Nanobody mutations against a DUF1844 domain-containing protein

A glutamate on one helix of the target, a DUF1844 domain-containing protein from Armatimonadota, was hydrogen bonded by both backbone and side-chain groups of the starting nanobody's CDR2. Around it lay hydrophobic helix surface and several charged residues. All structures and affinity changes described here came from computation, and none was measured.

Target sequence: MDKAAGEPKEPIDVHLLAAVMAEQLAGIAWCKLGLQPDPVTGKIEKDLDQAKTAIDLVAYLATVVDPKLDEDDRRRMNGLVRDLRLNYVEKRKEAGDGS

Starting nanobody: QVQLVESGGGLVQAGGSLRLSCTASGRTSSINVFAWFRQAPGKEREFLATVTWLMGLTYYMDSVKGRFTISRDKGKNTVYLQMDSLKPEDTAVYYCTARTLGIGSEDYWGQGTQVTVSS

Predicted structure:
């Protein structure tokens, strides 16, 4: 690895990192809901227990970043959490129906 | 192995506006934040604004909040900095950066674009 330090000398901002973690976990949540391909395998496969865990983490991280968000970004984050939860409930119903 | 190319710089009168663009190419799939920095002659680089790639969440330094707007277009692999109400003290070279925050952090920098604000 090159010894050149990253050009920005800014320390890691925990709230920025939390925002990045939230959006990454949301992407994985969509995958575990069976709504997007897994980024490693390329296949669509549900795992609703993992989806639930990812969604709960997104929801918590959203509360952490909330004070830093402007109104538009706050609305988008809240909408994301709501949409993930709604899809989780729907997919859980399908799993019960799909015997 | 990410290349960043800034454009849109130039000369503008105080009170004017410019829109900077930064287009990323190469292995960009792991990039999760973009940011703009600037460096005036004889000064250290200054962080200005950042945007997260997937949702477009933004954060600004107080000194530019309300005047500068960062945004991104995922379809074009491009990040923008809209600069309004420009002042002579905004004169600097503006740099786009791309980062992978998290495990195995990586930082990439463009070569910069000159913005000159005349009084």
């Amino acid at each position: 690895m090159d010894k050149a330090a990253g050009e920005p000398k800014e320390p890691i901002d925990v709230h920025l990192l939390a925002a990045v973690m939230a959006e990454q976990l949301a992407g994985i949540a969509w995958c575990k809901l069976g709504l997007q391909p897994d980024p490693v395998t390329g296949k669509i496969e549900k795992d609703l227990d993992q989806a639930k865990t990812a969604i709960d983490l997104v929801a918590y991280l959203a509360t952490v970043v909330d004070p830093k968000l402007d109104e538009d970004d706050r609305r988008r984050m809240n909408g994301l959490v709501r949409d993930l939860r709604l899809n989780y409930v729907e997919k859980r119903k399908e799993a019960g129906d799909g015997s | 192995q990410v290349q960043l190319v800034e454009s849109g710089g130039g000369l503008v009168q105080a009170g004017g506006s410019l829109r900077l663009s930064c287009t990323a190419s190469g292995r960009t799939s792991s990039i999760n934040v973009f940011a703009w920095f600037r460096q005036a002659p004889g000064k250290e680089r200054e962080f200005l604004a950042t945007v997260t790639w997937l949702m477009g969440l933004t954060y600004y330094m107080d000194s530019v909040k309300g005047r500068f707007t960062i945004s991104r277009d995922k379809g074009k692999n491009t990040v923008y900095l809209q600069m309004d109400s420009l002042k002579p003290e905004d004169t600097a070279v503006y740099y786009c950066t791309a980062r992978t925050l998290g495990i195995g952090s990586e930082d990439y920098w463009g070569q910069g674009t000159q913005v000159t604000v005349s009084s």

Numbering is sequential along each chain and follows no antibody scheme. All mutations were in the nanobody, each mutant being made from and compared with the baseline, the best design up to that point.

At the start, CDR2 residues T52, L54 and M55 bonded to that glutamate, target E23, while L57 and T58 met target D73. The nanobody's N32 and V33 (CDR1), T50 (CDR2) and L101 (CDR3) covered the target's L16, L17 and V20, and framework residues touched the target loop around E7, P8 and E10.

With V33M, T52L, L54T and L101V, predicted affinity fell sharply. V33 and L101 had rested on target L16, and T52 and L54 had held target E23. Leucine lacks the hydroxyl that T52 offered the glutamate, but the mutant had no reliable binding pose, so the cause could not be traced.

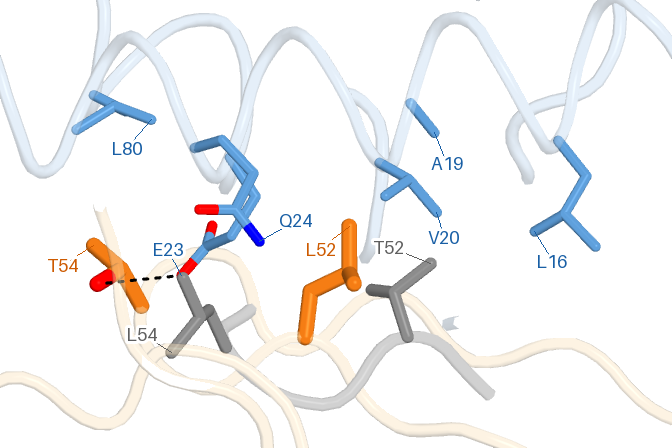
T52L and L54T near target V20, E23 and Q24, with old side chains gray, new ones orange and target residues blue. Only one of the repeated predictions is pictured each time, with dashes for its possible hydrogen bonds; a bond that most other predictions lack is treated as absent in the text.

V33F with L57F also brought a large fall in predicted affinity. Aromatic rings replaced aliphatic side chains that had touched target L16 (from position 33) and target L69 and D73 (from 57). The complex could not be modelled with confidence, and neither ring could be blamed individually.

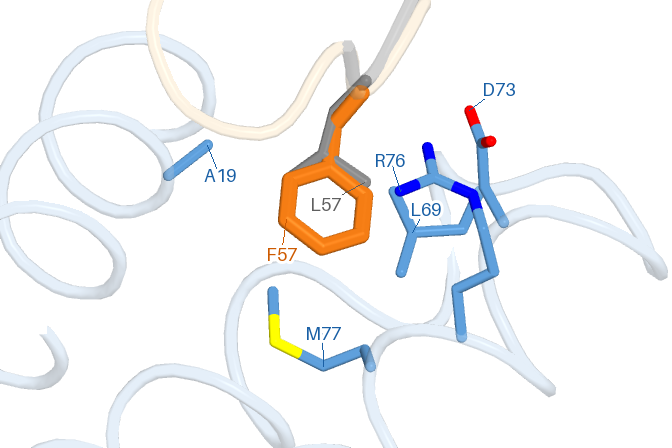
L57F with target L69, D73, R76 and M77.

T58R raised predicted affinity. The threonine had hydrogen bonded to target D73 through its side chain and backbone. Arginine kept the backbone bond and formed salt bridges with target D70 and D73, which apparently outweighed its closeness to the positive target R76. Nanobody Y59 also gained a hydrogen bond to the backbone of target H15. This mutant became the baseline.

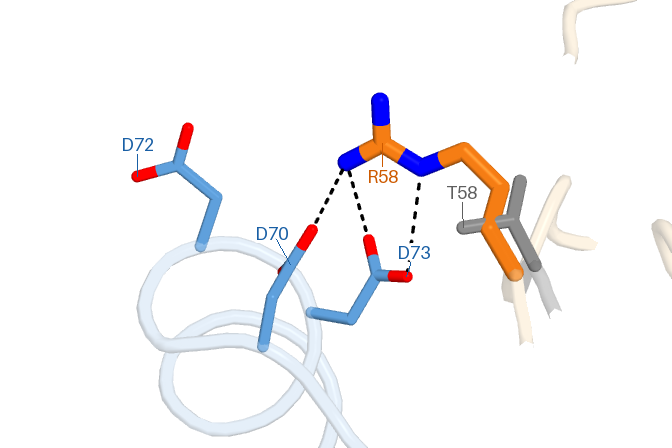
T58R beside target D70, D72 and D73.

R58K and L101E together sent predicted affinity far down. Lysine kept the charge that had paired with target D70 and D73 but lacked arginine's broad hydrogen-bonding group, while glutamate put a charge where L101 had lain on target L16 and L17. Either could have been costly, and no dependable pose emerged to tell them apart.

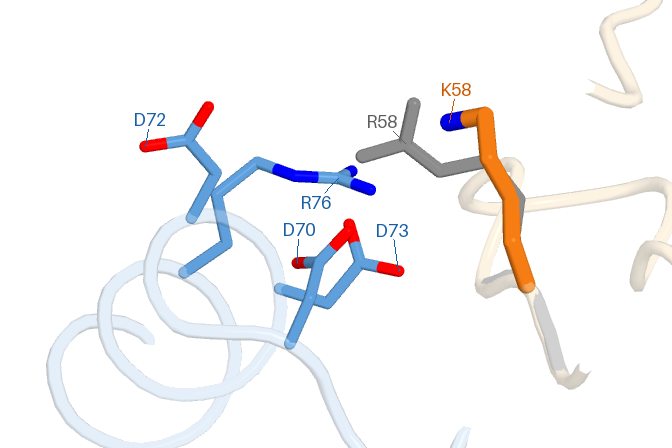
R58K, laid onto the baseline pose, with target D70, D73 and R76.

Predicted affinity rose with L54G and Y59F. Glycine gave up the leucine's packing on target E23 and Q24 but kept the backbone bond to E23, and nanobody T52 now packed against that glutamate. Without its hydroxyl, residue 59 lost the bond to target H15, yet the ring added target A19 and V65 to its contacts with L16, K68 and L69. It seemed to sit better in this largely hydrophobic patch, although the two mutations were not separated. Both were carried forward.

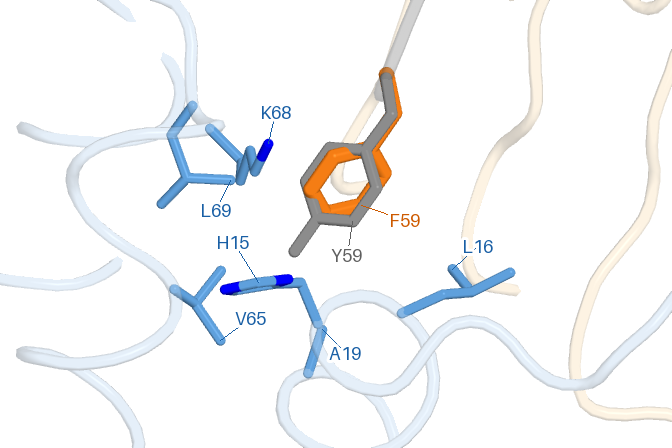
Y59F among target H15, L16, A19, V65, K68 and L69.

The combination of N32T, V33R, T50I and L57P lowered predicted affinity greatly. N32 had touched target V20, V33 and T50 had touched L16, and L57 had touched L69 and D73. A charge beside a leucine and a proline constraining CDR2 were both plausible problems, but the mutant's placement was too uncertain to confirm either.

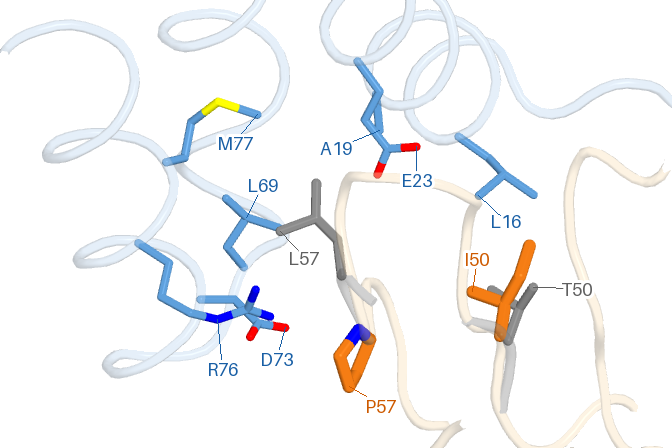
L57P and T50I, laid onto the baseline pose, with target L16, L69 and D73.

R58F alone caused a steep fall in predicted affinity. The backbone bond to target D73 survived, but a neutral ring could not replace the salt bridges to D70 and D73, the likely reason for the loss. In addition, nanobody F59 lost touch with target V65, and nanobody R72 came near the like-charged target R76.

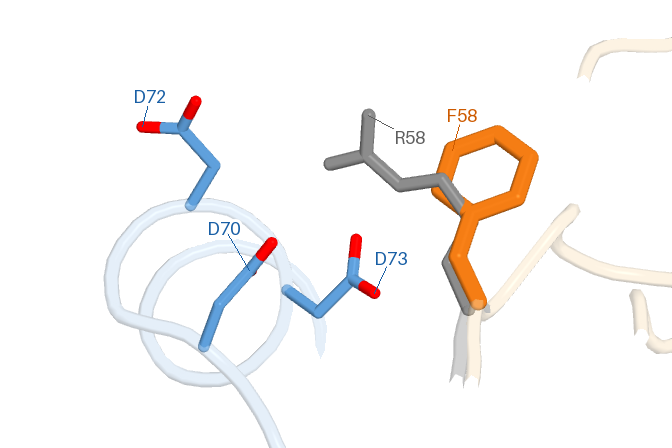
R58F facing target D70, D72 and D73.

For R58Y, predicted affinity again fell a long way. The salt bridges disappeared and only the backbone bond to target D73 remained. A hydroxyl on the ring was evidently no substitute for positive charge next to these aspartates.

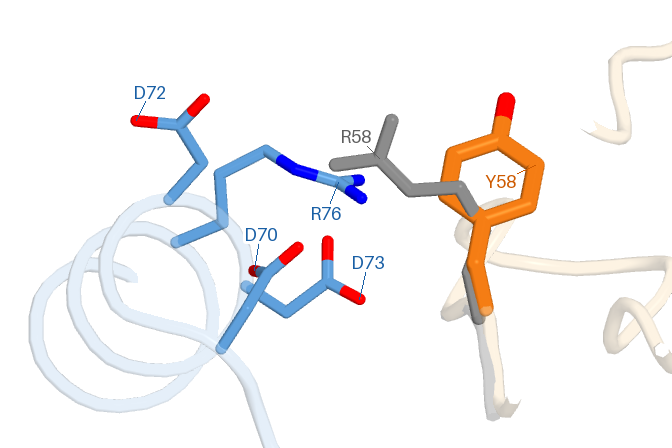
R58Y with target D70, D72, D73 and R76.

Predicted affinity fell for the mutant carrying V33W, G54S, R58T and R99F. Tryptophan reached target V20 as well as L16, though nanobody L101 lost its own contact with L16. Serine touched target E23 without the glycine's backbone bond, and threonine traded the salt bridges at 58 for a hydrogen bond to D73. In CDR3, F99 dropped the arginine's bond to the backbone of target E10, while framework F47 gained contact with that residue. The added packing apparently did not make up for the lost polar interactions.

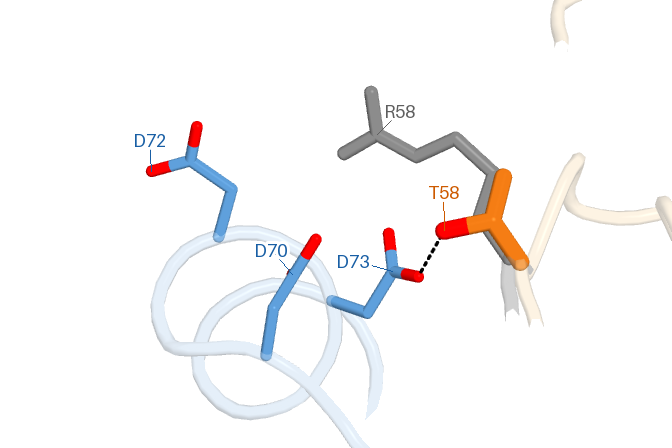
R58T next to target D70, D72 and D73.

A large drop in predicted affinity followed M55L, R58T, F59Y and T100R. L55 kept the backbone bonds to target E23 and R76 and still touched E23 and L80, but no longer packed against R76 or M77. T58 lacked the salt bridges, and Y59 retained only target K68 from the phenylalanine's patch. CDR3 position 100 made no lasting contact before or after. With several losses at once, the share of each was unclear.

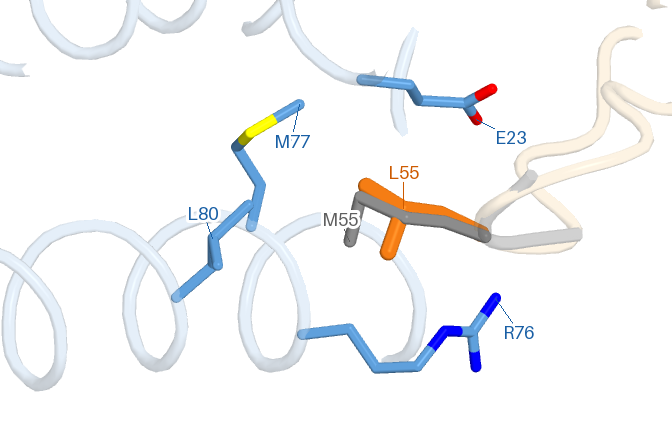
M55L with target E23, R76, M77 and L80.

T50I plus L57R reduced predicted affinity heavily. Isoleucine added bulk where T50 had met target L16, and arginine brought a charge to the spot where leucine had rested on L69 and D73. The nearby aspartate might have suited arginine, but the site also held hydrophobic residues and target R76. No trustworthy pose was found, leaving the cause open.

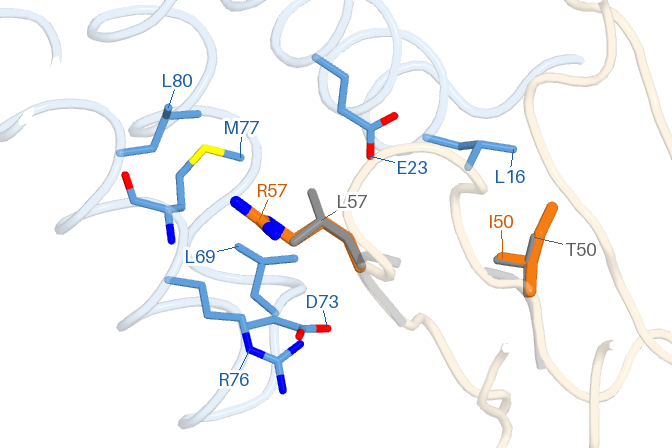
L57R and T50I with target L16, L69, D73 and R76.

With N32S and M55N, predicted affinity fell markedly. Serine still touched target V20, which nanobody L101 now reached too. Asparagine preserved the backbone bonds and the contact with target E23 but lost the methionine's packing on R76, M77 and L80. A short polar side chain probably suited this position poorly, though it was not changed alone.

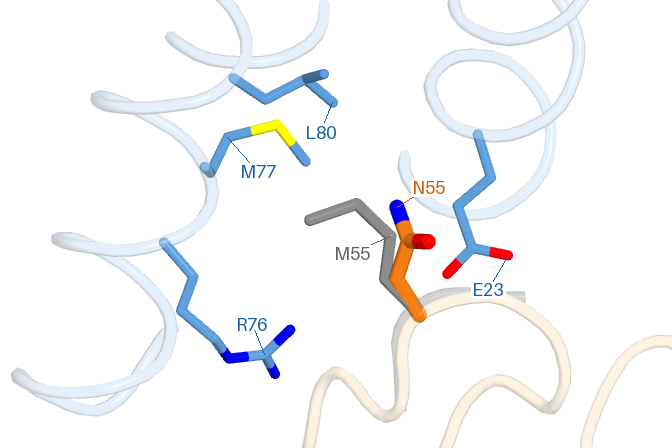
M55N near target E23, R76, M77 and L80.

L57S lowered predicted affinity. Where leucine had packed against target L69 and D73, serine only grazed those residues, E23 and M77. Neighbouring G56 also lost its backbone bond to target R76, suggesting that bulk at 57 helped seat the loop.

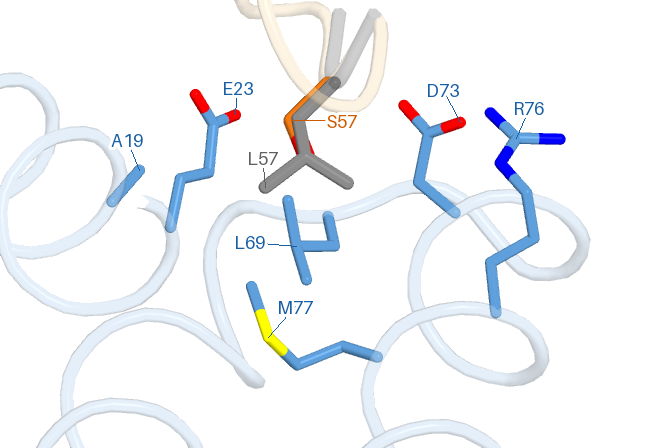
L57S with target E23, L69, D73 and M77.

Predicted affinity fell steeply with L57K. The leucine's contacts with target L69 and D73 gave way to a model with no credible binding arrangement. Since lysine was the sole change, this site appeared to tolerate positive charge badly despite the adjacent aspartate, consistent with the L57R mutant.

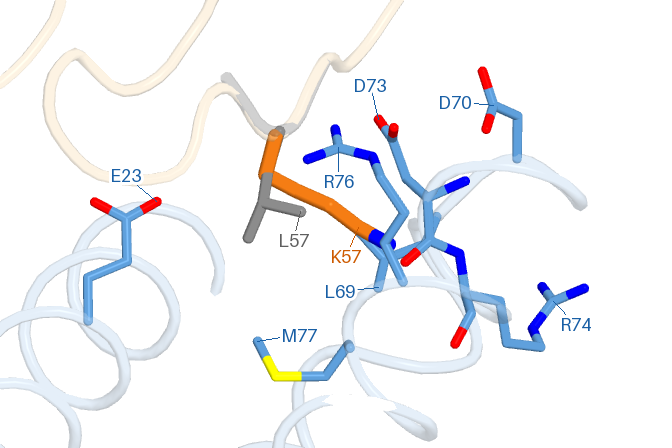
L57K, laid onto the baseline pose, with target L69, D73, R76 and M77.

N32Q, F34M, M55L and L57F together raised predicted affinity. F57 kept target L69 and D73 and extended to R76 and M77, which M55 had covered. L55 retained its backbone bonds but packed only on target E23. Q32 stayed on target V20, and CDR1 position 34 remained without stable target contact. Nanobody L101 gained V20, while T52 lost its packing on E23.

The ring at 57 may have compensated for the shorter side chain at 55, but no mutation was isolated. L57F and M55L had each appeared in a poorer mutant, so their accompanying changes evidently mattered. All four mutations entered the baseline.

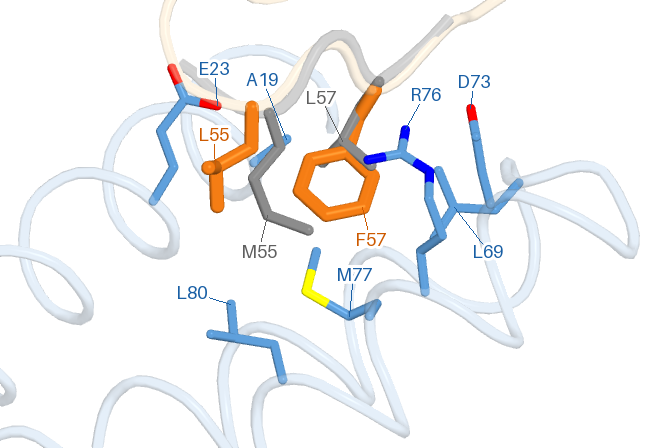
L57F and M55L with target E23, L69, D73, R76, M77 and L80.

F59Y on its own produced a large fall in predicted affinity. Phenylalanine had contacted target L16, A19, V65, K68 and L69, whereas tyrosine kept only K68. The hydroxyl probably prevented the ring from settling into the hydrophobic patch, which supported a role for Y59F in the earlier gain.

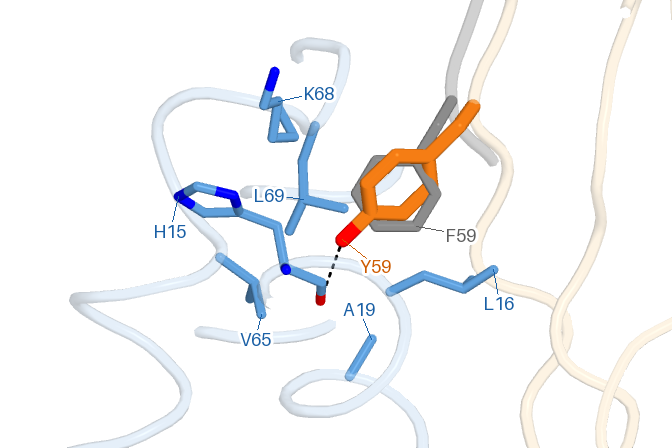
F59Y with target L16, A19, V65, K68 and L69.

T100R left predicted affinity essentially unchanged. Neither side chain engaged the target consistently. Framework R45 lost a salt bridge to target E10 and nanobody L101 lost contact with V20, at no evident cost. The mutation was not kept.

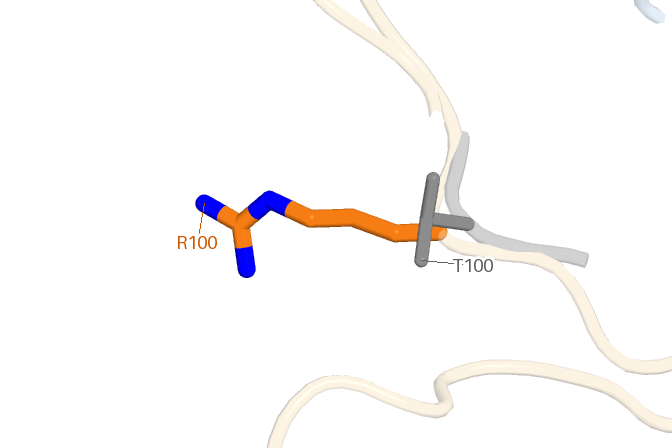
T100R, with no target residue close enough to be drawn.

Predicted affinity dropped sharply for L55N with L101V. Asparagine made the same contacts with target E23 and R76 as leucine, so these did not explain the fall, although both mutants with N55 fared badly. The shorter V101 kept target L17 but lost V20, and nanobody R99 lost its bond to the backbone of target E10.

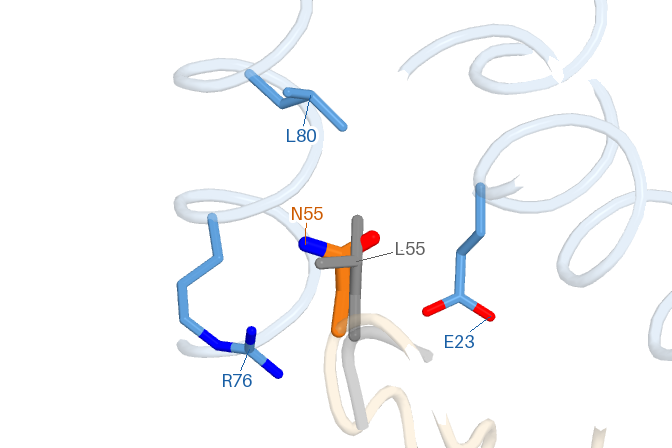
L55N beside target E23, R76 and L80.

L55F with G56D made predicted affinity fall substantially. F55 added contacts with target A26 and L80, and both positions kept their backbone bonds, but nanobody R58 lost its salt bridge to target D70. The aspartate may have strained a loop suited to glycine or been repelled by the target's acidic residues, though a cost from F55 could not be excluded.

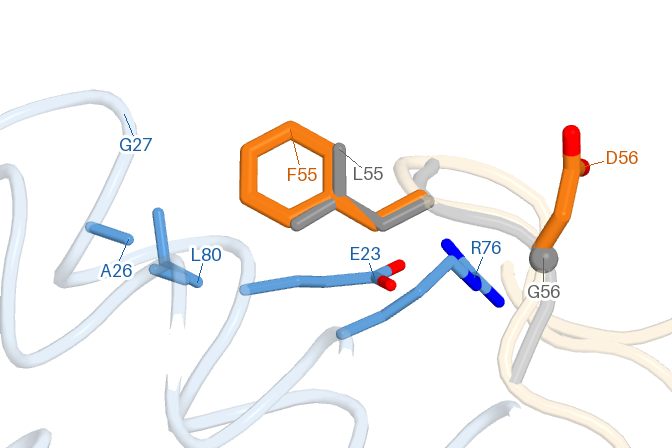
L55F and G56D with target E23, A26, R76 and L80.

The best design overall carried N32Q, F34M, L54G, M55L, L57F, T58R and Y59F. Its predicted affinity was far above that of the starting nanobody, and its interface was modelled with confidence.

Final nanobody: QVQLVESGGGLVQAGGSLRLSCTASGRTSSIQVMAWFRQAPGKEREFLATVTWGLGFRFYMDSVKGRFTISRDKGKNTVYLQMDSLKPEDTAVYYCTARTLGIGSEDYWGQGTQVTVSS

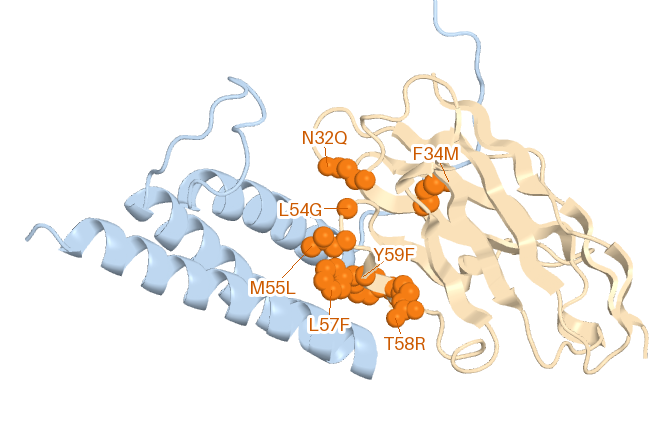
The final complex, with the target pale blue, the nanobody pale orange and the side chains that differ from the start as orange spheres.

The predictions favored an interface carried by CDR2. The clearest preferences were arginine at 58, pairing with target D70 and D73, and phenylalanine at 59, against target L16, A19, V65, K68 and L69. Position 57 did best with a large hydrophobic side chain over target L69 and M77, and 55 with leucine or methionine. Nanobody T52 and the backbone of G54, L55 and G56 supplied hydrogen bonds to target E23 and R76. Nanobody Q32, V33, T50 and L101 covered target L16, L17 and V20, though none was tested alone.

The predictions disfavored neutral residues at 58, tyrosine at 59, and serine or lysine at 57. Asparagine at 55, aspartate at 56 and replacements at 33, 50 or 101 appeared only in poorer mutants with other changes, so the case against them was less certain.